# Tuning a Minibinder Against an SCP2 Domain-Containing Protein

The target is an SCP2 domain-containing protein from Aquificota, or possibly one domain of it. Its site combines a loop carrying phenylalanine and methionine with helical surfaces rich in methionine and lysine.

Target sequence: MNKKVVLGTVLSLSFISMSYAADPWMGPEWTKKFCDYWNQNLQTTMAEWAEYNVKKEKGYKTIQFYRQDCNPHKKVEVRIKYENGKAVCIYGGEAKDPNPEFVMYATDQNWKSLAKGEFGFMGMGIMSKMTFQGSKVEAMKFMEPFKAFLIGLGKVPYSDSCP

Starting binder sequence: DEEARAIIEDELAKVADELSEADLEQIRQFGQVAATFNAEEAEAYLDYVQRTTPPMLQSEDPGVTPEDARKMKPTGRRIAQKLLERQRRLEA

Predicted starting complex, target first:
């Protein structure tokens, strides 16, 4: 019985099994991981936005989003709480807030374009590449944080399958 | 809206000899979106444009060189300003 042969076989199978498919883009599982990404990368950048006009009785702000190309349209959300000078993501998953501050949807082509930082002439491609429901005044006031959020959507691994 | 379209096309005509048809079309599409803003939204947008500290990693459009963007931005700004002035009159 040769341990070298057994060890080589196990390593070959392990390499194959390490090629798992990523979670569907903008699905609940992916959005939970995006909430983790937010807490590692966006807390400071998004802090002023998270505090701006937050309703005291709610205590957080909700961004919902989905892919237009998937049918049915399955919304996800992140919930963001301003805490100790930081924008903390406290939930990422299925959309469940009946009163979100923002709802955004776009084609996959446009989502991928926005995630690459392709914001169009003078940043106006953001408004032309997505349907944006919520305060445009607030979005323009916090345009640079908003761009960082959009770029972040491409930083968490995903598959193109529909959620 | 005929007046918003006229504002856009009048400004494009001033630079038609300096920019490619693709660049002119990008400015036209920009103007069409800007024309949908109410006055408060247009004011917020122009304030964003003026508050520019350029982001280190930001790209405006991969099909437009920095030199082309420099030639296009003054026209875009004038269009947005004229559209805001028009919108203020309509809301007054």
């Amino acid at each position: 019985m040769n341990k070298k042969v057994v060890l080589g076989t196990v390593l070959s199978l392990s390499f194959i099994s390490m090629s798992y498919a990523a979670d569907p883009w903008m699905g609940p599982e992916w959005t939970k991981k995006f909430c983790d990404y937010w807490n590692q990368n966006l807390q400071t950048t998004m802090a002023e936005w998270a505090e701006y006009n937050v309703k005291k009785e709610k205590g957080y702000k909700t961004i919902q989003f989905y892919r237009q190309d998937c049918n049915p349209h399955k919304k996800v959300e992140v919930r963001i709480k301003y805490e100790n000078g930081k924008a903390v993501c406290i939930y990422g998953g299925e959309a469940k807030d009946p009163n979100p501050e923002f709802v955004m949807y776009a084609t996959d082509q446009n989502w991928k374009s926005l995630a690459k930082g392709e914001f169009g002439f003078m940043g106006m491609g953001i408004m032309s590449k997505m349907t944006f429901q919520g305060s445009k005044v607030e979005a323009m006031k916090f345009m640079e944080p908003f761009k960082a959020f959009l770029i972040g959507l491409g930083k968490v691994p995903y598959s193109d399958s529909c959620p | 809206d005929e007046e918003a379209r006229a504002i856009i096309e009048d400004e494009l005509a001033k630079v038609a000899d300096e920019l490619s048809e693709a660049d002119l079309e990008q400015i036209r599409q920009f103007g069409q979106v800007a024309a949908t803003f109410n006055a408060e939204e247009a004011e917020a947008y122009l304030d964003y444009v003026q508050r520019t500290t350029p982001p280190m990693l930001q790209s405006e459009d991969p099909g437009v060189t920095p030199e082309d963007a420099r030639k296009m931005k003054p026209t875009g700004r004038r269009i947005a300003q004229k559209l805001l002035e028009r919108q203020r009159r309509l809301e007054a």

The binder has 92 residues, so every residue numbered above 100 here is the target's. All structures and outcomes come from computation, and none is measured in an experiment. Each step makes one or two swaps in the working design, the best variant so far, and is judged against it.

## 1. V49A and K73I

Does pairing V49A with K73I leave the target bound more firmly than the starting binder does?

Prediction: Yes, more firmly. In helix 3, V49 rests against the target's M122, which the smaller A49 only grazes. In helix 5, I73 keeps the lysine's contact with M122, and an uncharged side chain may suit that greasy neighbour better. Elsewhere, the binder's E60 gains a salt bridge to K147 while nearing the like-charged E144, and P62 leaves E118. Neither swap can be credited alone, and both enter the working design.

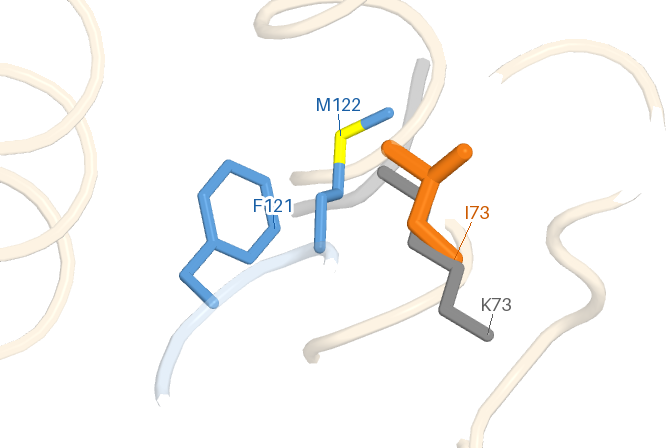
K73I, with the old side chain in gray, the new one in orange, and target residues F121 and M122 in blue. Each close-up shows one of several predicted models, with close polar atoms joined by dashes; the description keeps to bonds found in a majority of the models.

## 2. A44M and I73A

Could A44M with I73A cost the binder some of its grip?

Prediction: Yes, the grip loosens sharply. A44 in helix 3 sits against the target's V137 and M140, and methionine extends that reach to K141. Meanwhile, A73 only brushes F121 and M122, giving up the isoleucine's packing. Crowding at 44, lost packing at 73, or both could be responsible. Neither swap is kept.

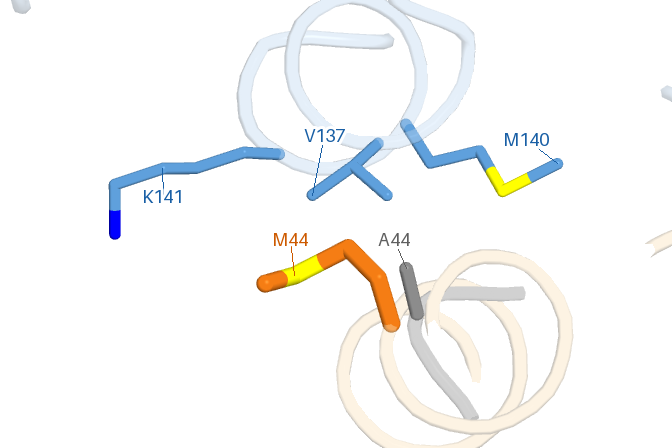
A44M beside target residues V137, M140 and K141.

## 3. F37W

Would F37W be a setback for this binder?

Prediction: Yes, binding worsens greatly. F37, in a binder loop, lies against the target's M124, K136 and M140. Tryptophan keeps both methionines but loses K136, and new contacts from the binder's Y45 and Y48 do not compensate. The larger ring may fit this patch less well, and F37 stays.

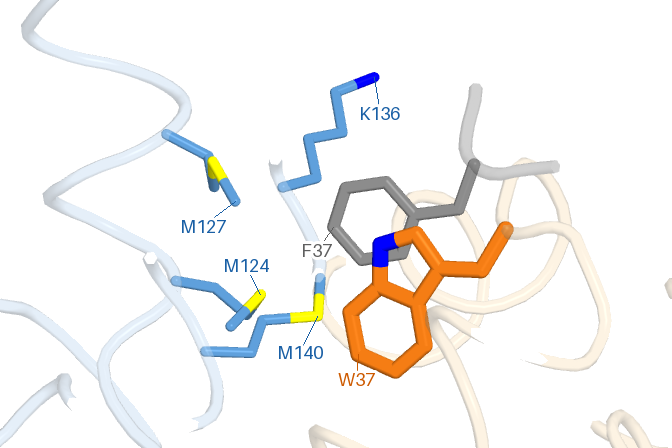
F37W among target residues M124, M127, K136 and M140.

## 4. E60L and G76I

In which direction do E60L and G76I together shift affinity?

Prediction: Downward; affinity likely drops steeply. E60 in helix 4 makes a salt bridge with the target's K147 and a backbone hydrogen bond with F119. Leucine has neither and just skims G120. In helix 5, I76 presses on F121 and M122, which glycine hardly reaches, while the binder's F37 and Y45 come off M124. Either the lost charge or the added bulk could unsettle the interface, and both swaps are dropped.

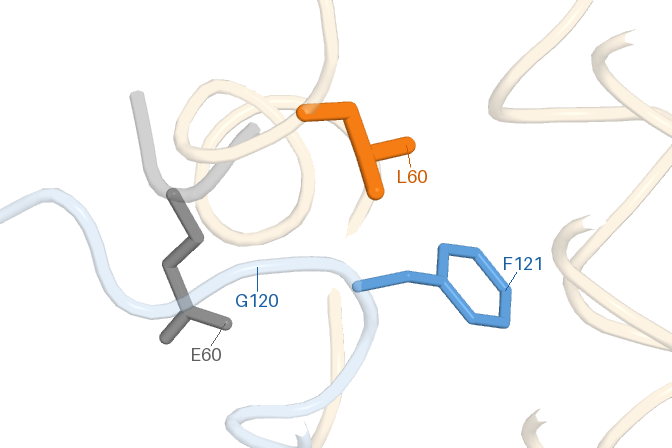
E60L near target residues G120 and F121, with the old binder overlaid on the new pose.

## 5. E41Y

What's the likely effect of E41Y?

Prediction: Likely a large loss in binding. E41 in helix 3 lies along the target's K136. Tyrosine keeps that contact and adds M140, but the binder's F37 loses M140. The new ring may displace a useful neighbour, and it also removes a negative charge beside a lysine. E41 stays.

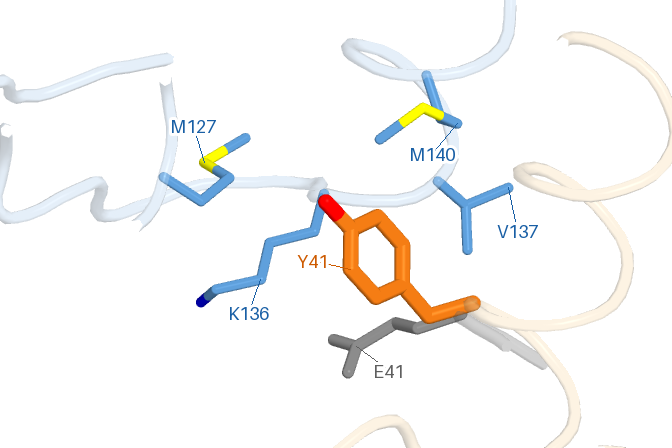
E41Y with target residues M127, K136, V137 and M140.

## 6. I27L and F37W

Is the target held more firmly with I27L and F37W than with the working design?

Prediction: No, far less firmly. In helix 2, leucine meets the target's F121 just as I27 does. W37 again lacks the phenylalanine's contact with K136. Since F37W is very costly alone, it could account for the result, leaving the effect of I27L unknown. Neither is carried forward.

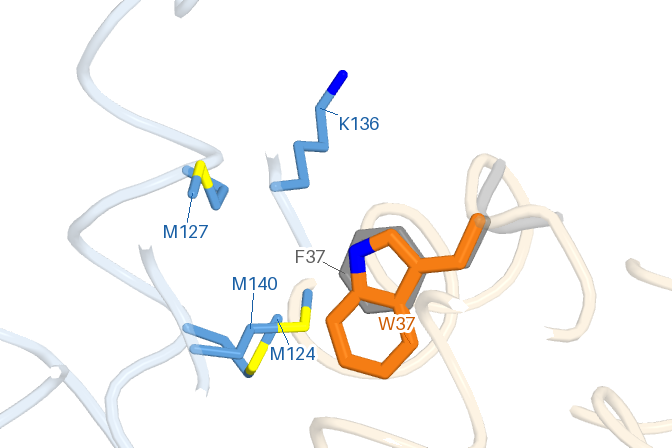
F37W beside target residues M124, M127, K136 and M140.

## 7. E41F and Y45L

Could E41F with Y45L weaken the binder's grip?

Prediction: No, the grip stays about as before. F41 adds the target's M127 and M140 to the glutamate's contact with K136, while F37 again loses M140. Also in helix 3, L45 keeps the tyrosine's packing on M124 and M140 but cannot make its hydrogen bond to the M122 backbone. The binder's Q26 and Y48 gain hydrogen bonds to the F121 backbone and E144, respectively.

Gains and losses may cancel, or a smaller residue at 45 may make room for a ring at 41. The working design is unchanged.

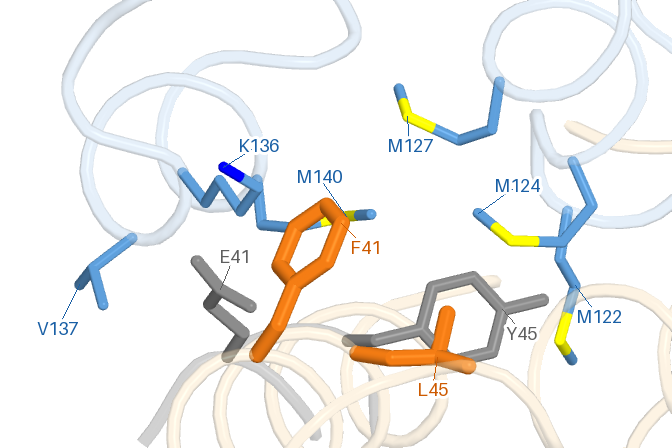
E41F and Y45L with target residues M122, M124, M127, K136, V137 and M140.

## 8. A44H

Would A44H move this binder backward?

Prediction: Yes, binding worsens. Alanine tucks against the target's V137 and M140, whereas histidine keeps V137 and trades M140 for K141. A bulkier, more polar side chain probably suits this close hydrophobic contact poorly. A preference for small size would also fit step 2. A44 stays.

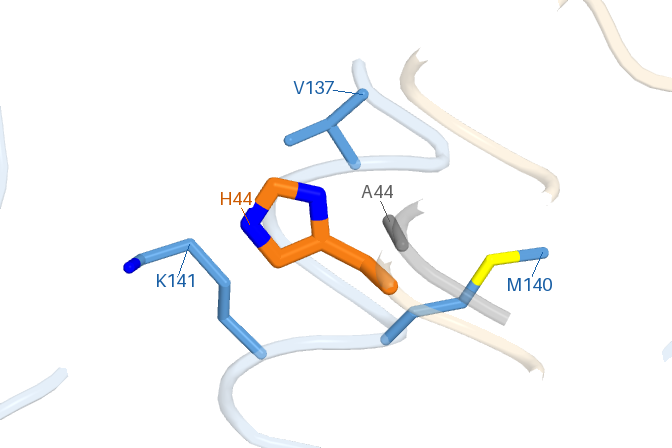
A44H next to target residues V137, M140 and K141.

## 9. I27F and M72F

Which way does affinity move with I27F and M72F?

Prediction: Downward; affinity likely falls a long way. I27 and the helix 5 residue M72 both touch the target's F121. The new rings do too, and F27 also reaches M124. However, the binder's F30 loses F121 and M122, and V33 shifts from M124 to M127. Extra rings may crowd the space around F121, though this pair does not show which matters more. Both are discarded.

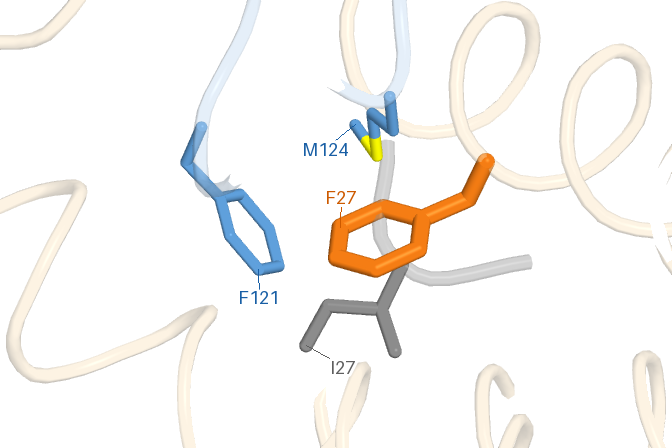
I27F beside target residues F121 and M124.

## 10. D61V

What is D61V likely to do?

Prediction: Likely bring a gain in binding. D61, in a binder loop, contacts the target's G120 and hydrogen-bonds to the F121 backbone. Valine gives up that bond and nestles against both residues. The binder's L57 now meets F121 and T52 meets M122, although I73 eases off M122. Nonpolar packing around this target loop seems to outweigh the lost bond, perhaps partly because no charge has to be shielded from water. D61V joins the working design.

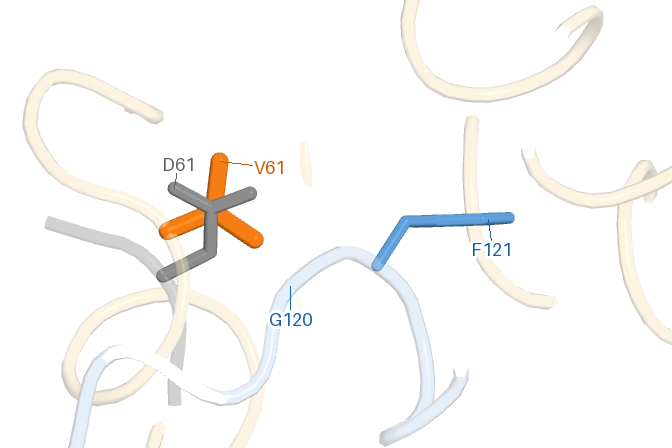
D61V with target residues G120 and F121.

## 11. I73F

Does I73F leave the target bound more firmly than the updated working design does?

Prediction: No, less firmly. I73 now only grazes the target's F121 and M122, and phenylalanine does no more. The binder's T52 loses its contact with M122, but the contacts at 73 itself do not explain the decline. I73 stays.

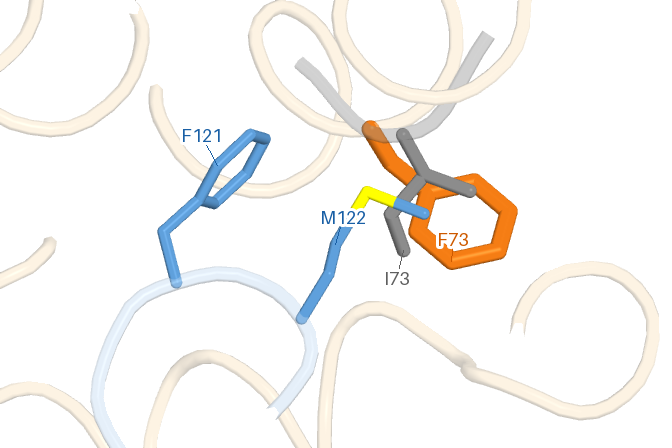
I73F near target residues F121 and M122.

## 12. I27F

Could I27F alone cost the binder some grip?

Prediction: Yes, the grip loosens greatly. Phenylalanine touches the target's F121, as isoleucine does, but the binder's F30 again loses M122. This swap is damaging without M72F, which suggests that a ring at 27 disturbs how helix 2 sits on the target. I27 is retained.

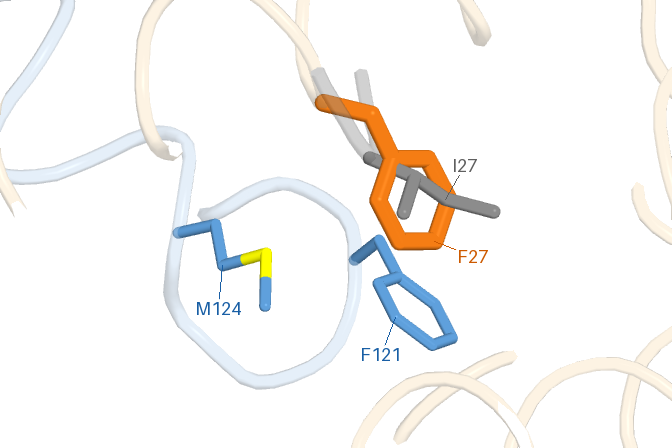
I27F with target residues F121 and M124, the old binder superimposed on the new pose.

## 13. E41R

Would E41R set the binder back?

Prediction: Yes, binding becomes much worse. Arginine keeps the contact with the target's K136 and adds M140, but puts a positive charge beside the lysine where glutamate offers a negative one. Repulsion is a plausible cause, although step 7 shows that a negative charge here is not essential in every setting. E41 stays.

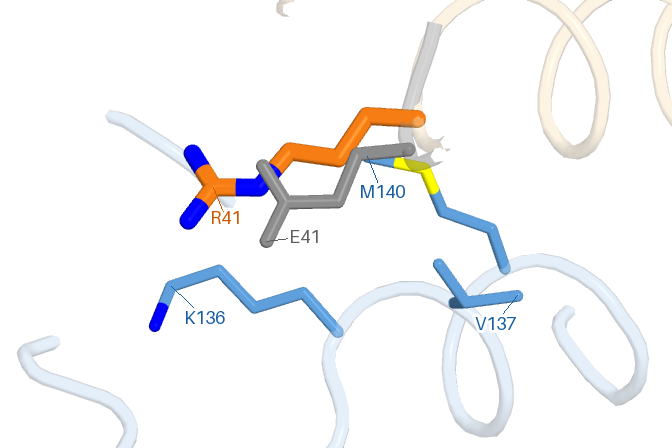
E41R beside target residues K136, V137 and M140.

## 14. V33M and G76H

In which direction does affinity shift with V33M and G76H?

Prediction: Downward; affinity likely drops sharply. V33 in helix 2 touches the target's M124, and methionine adds M127 and S128. H76 leans on F121 and M122, which glycine scarcely meets, while the binder's I27 loses F121 and F30 loses both. As in step 4, a side chain at 76 may intrude on existing packing, but neither step isolates it. Both swaps are dropped.

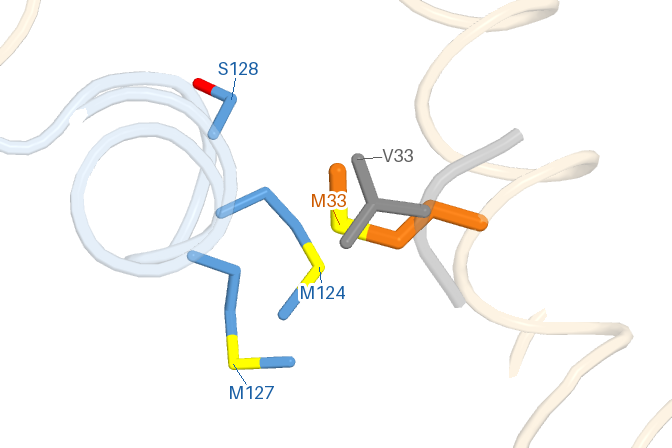
V33M with target residues M124, M127 and S128.

## 15. F30A and V33I

What's the likely effect of F30A with V33I?

Prediction: Likely a gain in binding. In helix 2, A30 keeps the phenylalanine's contacts with the target's F121 and M124 but releases M122. I33 extends the valine's reach from M124 to M127 and S128. The binder's Y45 and Y48 now pack against M122, with Y45 losing its hydrogen bond there, and Q26 bonds to the F121 backbone. Removing a ring may let the surfaces settle together while isoleucine fills space nearby. The credit belongs to the pair, and both are kept.

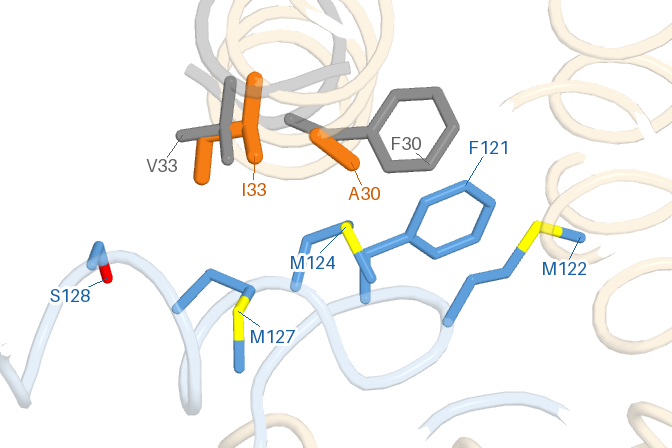
F30A and V33I with target residues F121, M122, M124, M127 and S128.

## The resulting design

The best design overall comes from step 15 and carries F30A, V33I, V49A, D61V and K73I. It is predicted to bind far better than the start, and its interface is modelled with confidence.

Final sequence: DEEARAIIEDELAKVADELSEADLEQIRQAGQIAATFNAEEAEAYLDYAQRTTPPMLQSEVPGVTPEDARKMIPTGRRIAQKLLERQRRLEA

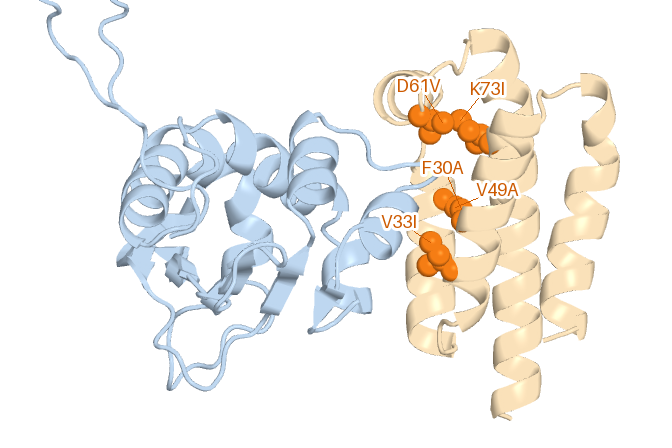
The whole final complex, with the target in pale blue, the binder in pale orange, and side chains that differ from the start as orange spheres.

## What this target wants from a binder

The predictions favor compact, largely nonpolar packing around the target's G120–M122 loop. Binder residues I27, A30, L57, V61 and M72 surround F121, while Y45, Y48, A49 and T52 meet M122. Valine over aspartate at 61 is the one gain traced to a single swap. Alanine at 30 with isoleucine at 33, and alanine at 49 with isoleucine at 73, are favored as pairs.

Along the target's helices, the favored design places I33 against M124, M127 and S128, F37 across M124, K136 and M140, and a small A44 against V137 and M140. Complementary charges complete the interface, with the binder's E60 bridging to K147, R51 bridging to E144, and E41 lying beside K136.

The predictions argue against phenylalanine at 27 or 73, tryptophan at 37, histidine at 44, and arginine or tyrosine at 41. Bulk at 76 and removal of E60 are also suspect, though seen only in paired swaps. Larger side chains often touch more of this target without improving predicted binding, so judge each new contact alongside what its neighbours lose.